Side-chain replacements in a minibinder against an HxlR-type helix-turn-helix protein

This site asks a binder to cover a largely helical surface where aromatic and aliphatic side chains lie among charged and polar ones, and burying a polar group without a partner costs energy. The target is an HTH hxlR-type domain-containing protein from Pseudomonadota, and the binder is an 81-residue miniprotein that meets it with two helices.

Target sequence: MEVVEQFHAAMRMLTGKWKADILWRLGHGTLRFGELRRAIPGITQHMLTTQLRDLEAHGLVRRTIYPEVPPRVEYELTPSARDLGPVFNEIRIWSDKHAIALSPPI

Starting binder sequence: SAREAEIEAIKELIAVLERSIPYLEKSLERVKRGVEERASSGAADPRRDGPDIELAASVTQLVKDFKEPKKLLEARLAELQ

All structures and outcomes here are computed, and none is measured. Each mutant of the binder is compared with the parent, meaning the best design so far.

1. L24A shortens a helix 1 leucine that rests against target Leu84. Predicted binding is essentially unchanged, and the parent stays. The alanine only grazes target Leu84 and Val87, which suggests that the leucine's bulk contributes little.

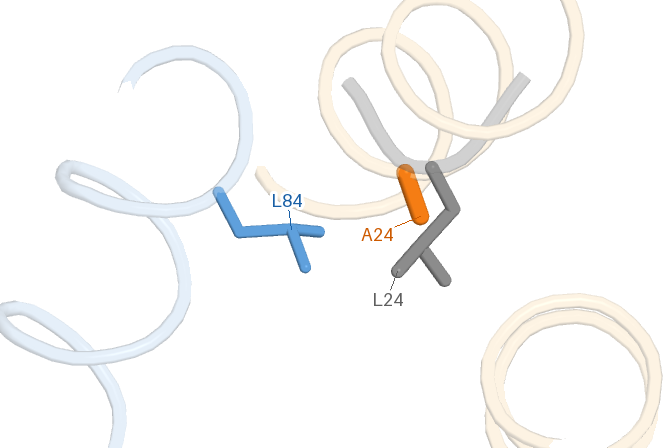
L24A beside target Leu84, with the old side chain in gray, the new one in orange and the target in blue. Dashes in these pictures mark polar contacts in a single prediction; some don't hold up in repeat predictions, and the text doesn't count them.

2. E12H and P51L together replace a helix 1 glutamate, which pairs with target Lys97 and hydrogen-bonds to His98, and a helix 2 proline touching target Ala57. This mutant is expected to be a far weaker binder and is dropped. It cannot be placed reliably on the target, so contacts offer no explanation, and the comparison does not separate the two replacements.

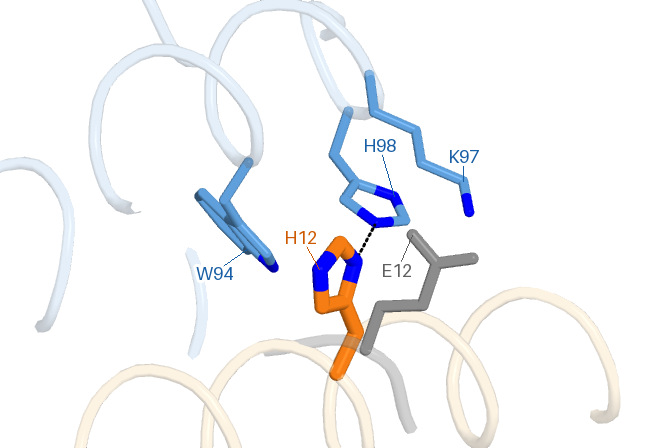
E12H with target Trp94, Lys97 and His98.

3. Y23A removes a helix 1 ring lying on target Pro86 and Val87. The replacement is predicted to boost binding and enters the parent. The alanine scarcely reaches the target, but binder Val16 gains contact with target Ile91, and binder Asp52 and Leu55 engage target Ser80. Some helix 1 contacts disappear, so losing the ring may let the binder settle differently.

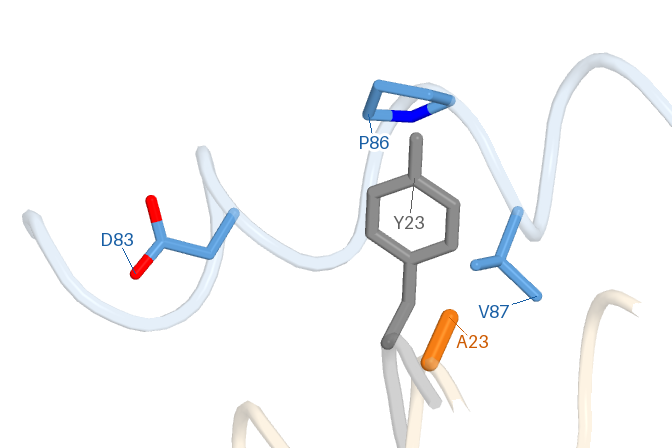
Y23A with target Asp83, Pro86 and Val87.

4. L13M puts a more flexible chain in place of the helix 1 leucine contacting target Phe7 and Trp94. It is predicted to be tolerated, without gain, and leucine stays. Methionine keeps only the tryptophan contact, apparently enough for a nonpolar side chain of similar size.

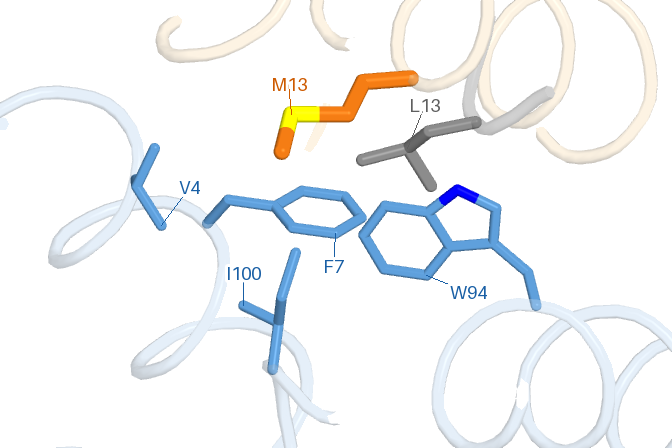
L13M with target Val4, Phe7, Trp94 and Ile100.

5. D52H replaces the helix 2 aspartate that hydrogen-bonds to target Ser80. The change is computed to be unfavorable and is not kept. Histidine finds no lasting partner, and binder Leu55 loses target Ser80 and Leu84. The short carboxylate probably helps hold this stretch of helix against the target.

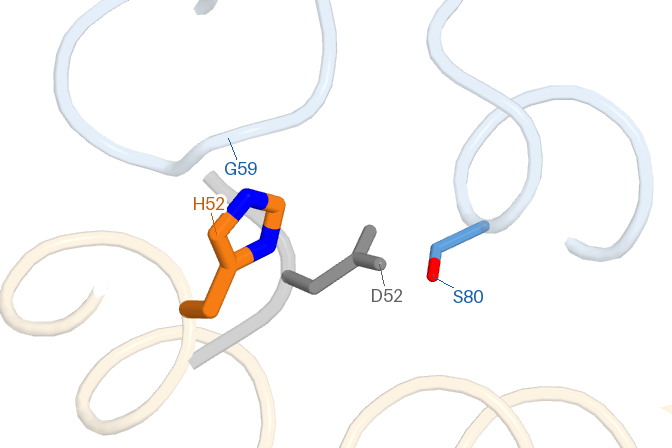
D52H with target Gly59 and Ser80.

6. V16N puts an amide where a helix 1 valine nestles against target Glu90, Ile91 and Trp94. It is predicted to be severely damaging, so valine stays. No dependable bound arrangement emerges. A likely cause is the cost of stripping water from a polar group in a largely nonpolar spot.

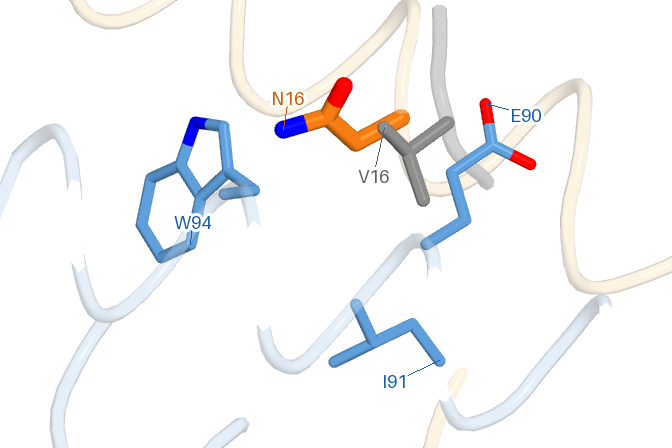
V16N laid onto the parent's pose, with target Glu90, Ile91 and Trp94.

7. P51E replaces the helix 2 proline, which now sits against target Thr78. The mutant is expected to be a much stronger binder and becomes the parent. Glutamate retains that contact and forms a salt bridge with target Arg62, while binder Arg47 hydrogen-bonds to the backbone of target Arg63. Charge pairing with this strand plausibly drives the gain, though removing proline may also relax the helix.

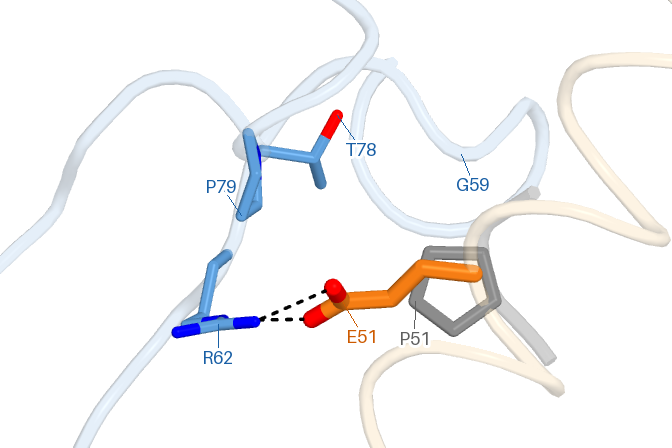
P51E with target Gly59, Arg62, Thr78 and Pro79.

8. E12D shortens the helix 1 acid that engages target Lys97 and His98. The computed effect is neutral, and the parent stands. Aspartate preserves both the salt bridge and the hydrogen bond, suggesting some latitude in reach. Elsewhere, binder Asp65 loses its salt bridge to target Arg12.

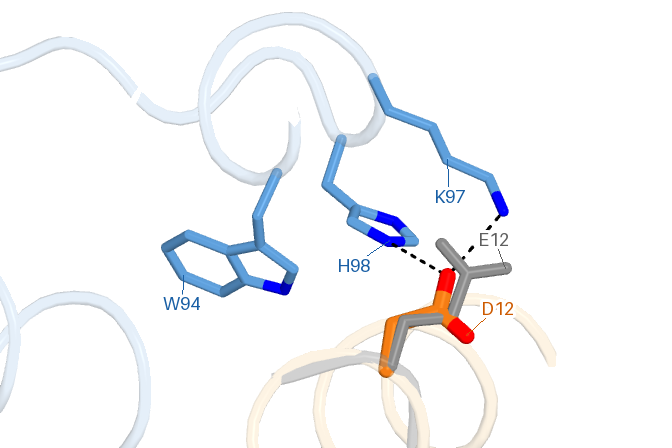
E12D with target Trp94, Lys97 and His98.

9. D65A removes the helix 2 carboxylate that pairs with target Arg12 in the parent. This is predicted to diminish binding and is set aside. Alanine touches target Ala10 instead. Lost polar bonding may be responsible, although mutant 8 gives up the same salt bridge at no net cost.

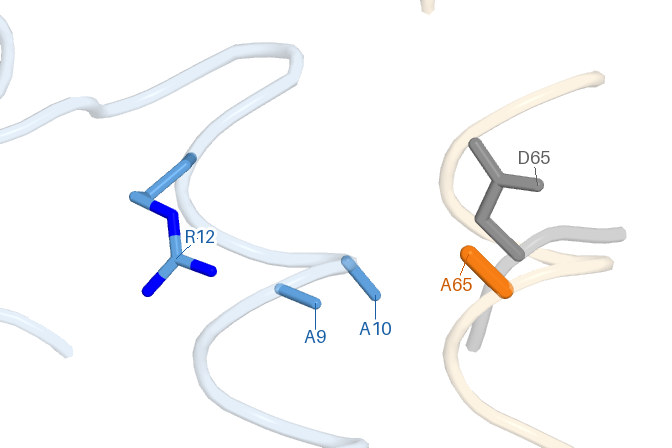
D65A with target Ala9, Ala10 and Arg12.

10. D65W exchanges the same aspartate, the partner of target Arg12, for a large aromatic residue. By the score the mutant is inferior, and aspartate stays. Tryptophan lies against target Ala10 and Met13, yet neither a small nor a large nonpolar surface seems to substitute for the compact polar group.

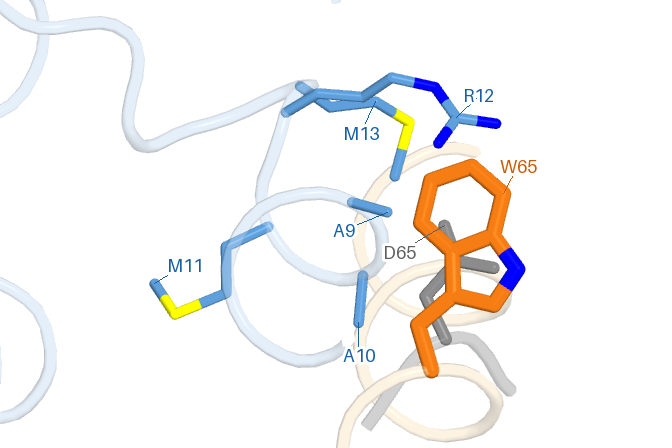
D65W with target Ala9, Ala10, Met11, Arg12 and Met13.

11. E54R and P69L both alter helix 2, where the glutamate only brushes target Ala57, His58 and Gly59, and the proline contacts target Gln6, Ala9 and Ala10. The pair is predicted to be advantageous, and both are carried forward. Arginine hydrogen-bonds to the backbone of target Glu56 and leans on Ala57, while leucine meets target Gln6 and Phe7. The new bond, the aromatic contact or a more regular helix could each help, so neither replacement can be credited alone.

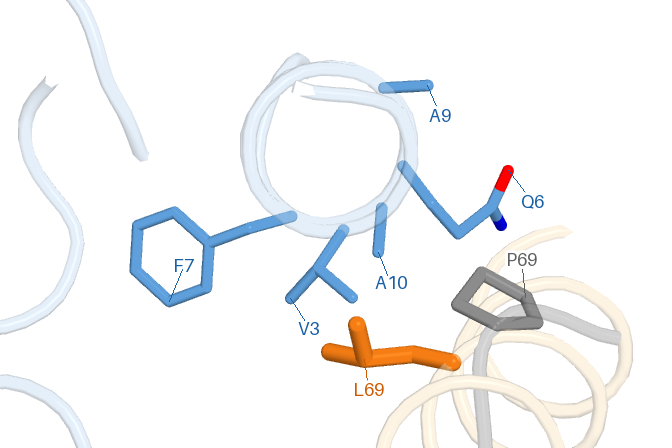
P69L with target Val3, Gln6, Phe7, Ala9 and Ala10.

12. S20A takes the hydroxyl from a helix 1 serine touching target Val87. The mutant is level by the score, and serine stays. Alanine makes only faint contact with that valine and the other contacts persist, so the hydroxyl appears dispensable.

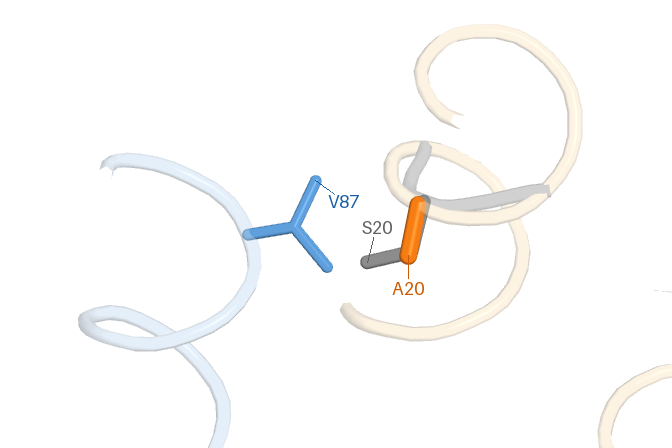
S20A with target Val87.

13. E12D, now in the current parent, again shortens the glutamate bonded to target Lys97 and His98. Binding is expected to be about the same, and glutamate is retained. Aspartate reproduces its contacts, which supports the idea that either acid fits.

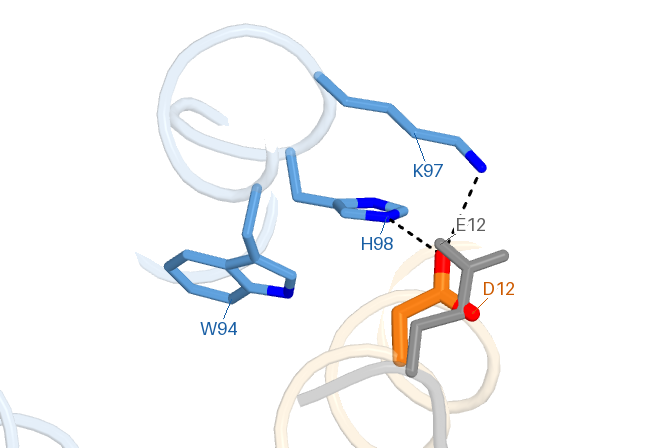
E12D beside target Trp94, Lys97 and His98.

14. L13V and D65L change a helix 1 leucine lying on target Phe7 and Trp94, and the helix 2 aspartate, which now touches target Ala10 and makes a backbone hydrogen bond with Gln6. Together they are computed to be strongly unfavorable, and neither is kept. Valine misses target Phe7, the new leucine keeps only target Ala10, and binder Ala9 loses its hold on target Trp94 and His98. The earlier losses at binder position 65 implicate D65L, but valine's shorter reach may add to the cost.

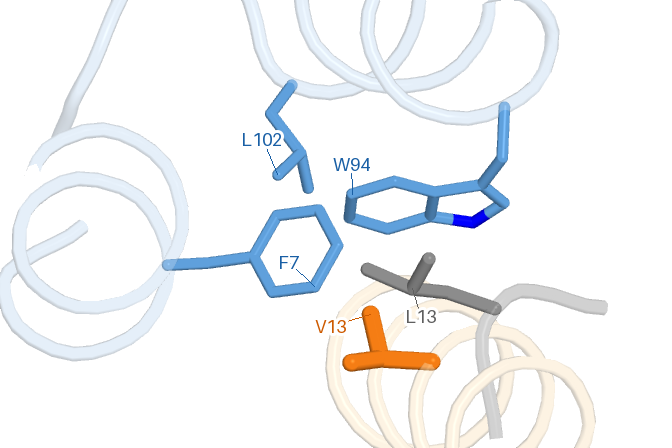
L13V with target Phe7, Trp94 and Leu102.

15. E6D and I10T alter two early helix 1 residues that just skim target Ala101 and Leu102, respectively. No appreciable change in binding is predicted, and the parent remains. Neither new side chain holds a consistent target contact, as might be expected at the edge of the interface.

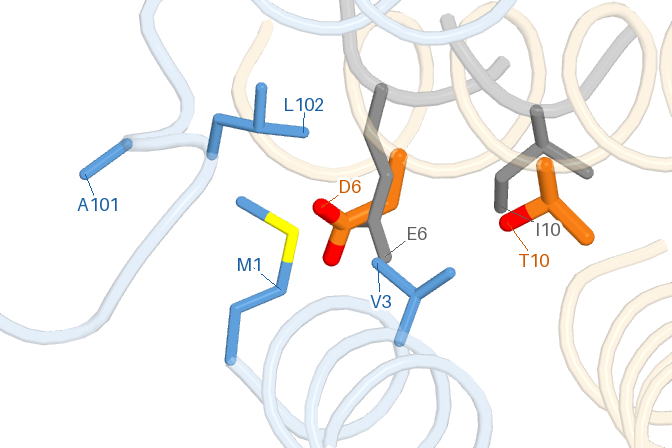
E6D and I10T with target Met1, Val3, Ala101 and Leu102.

16. S27H enlarges a helix 1 serine that hydrogen-bonds to target Asp83. The replacement is computed to be neutral and is not adopted. Histidine bonds to the backbone of target Ser80 and lies against Ser80, Asp83 and Leu84, but binder Arg30 loses its salt bridge to target Asp83. The gains and losses may cancel.

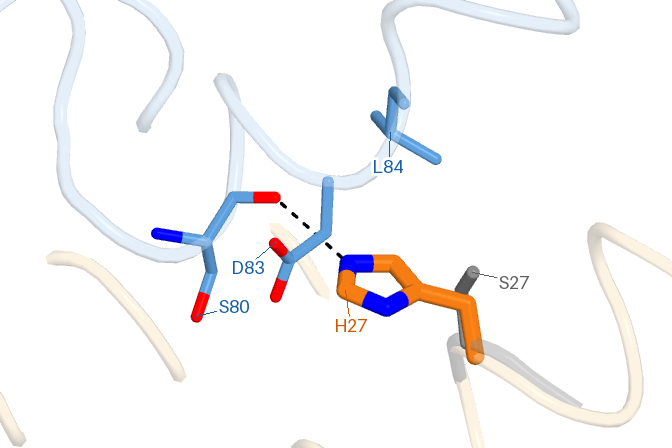
S27H with target Ser80, Asp83 and Leu84.

17. E12H, this time alone, replaces the glutamate partnering target Lys97 and His98. It is predicted to be tolerated, with no advantage, and the parent stands. Histidine gives up the salt bridge but keeps the hydrogen bond and rests against target Trp94 and His98, which may compensate. This points to P51L, or the combination, as the trouble in mutant 2, although the parents differ.

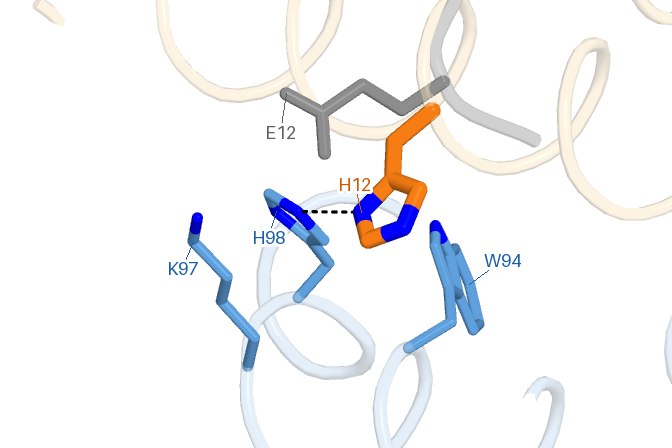
E12H beside target Trp94, Lys97 and His98.

The best design overall is mutant 11, which carries Y23A, P51E, E54R and P69L. It is expected to be a far stronger binder than the start, and its interface is modelled with confidence.

Final binder sequence: SAREAEIEAIKELIAVLERSIPALEKSLERVKRGVEERASSGAADPRRDGEDIRLAASVTQLVKDFKELKKLLEARLAELQ

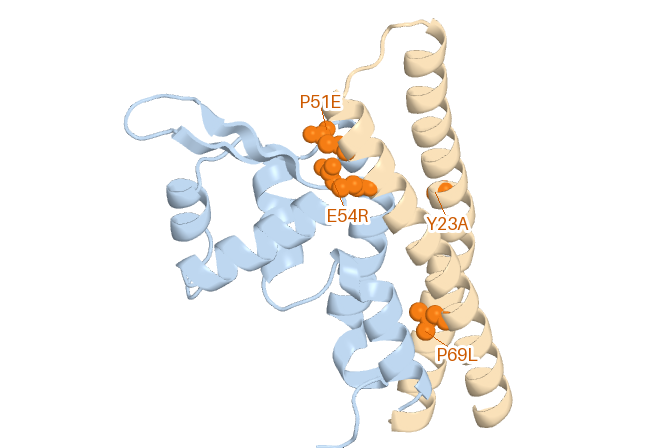
The final complex, with the target in pale blue, the binder in pale orange and the side chains that differ from the start as orange spheres.

On binder helix 1, the predictions favor nonpolar side chains facing the patch around target Trp94: leucine or methionine at position 13, and valine at 16. Position 12 accepts glutamate, aspartate or histidine, all of which hydrogen-bond to target His98. Alanine is preferred to tyrosine at 23, while positions 6, 10, 20, 24 and 27 tolerate the replacements tried.

On binder helix 2, they favor glutamate at 51 to meet target Arg62, aspartate at 52 for target Ser80, and aspartate at 65. Arginine at 54 and leucine at 69 are supported as a pair. In the final model, binder Leu55 and Phe66 also supply nonpolar contact, though neither is varied. The predictions argue against a polar amide at binder position 16, histidine at 52, nonpolar residues at 65 and, less certainly, leucine at 51.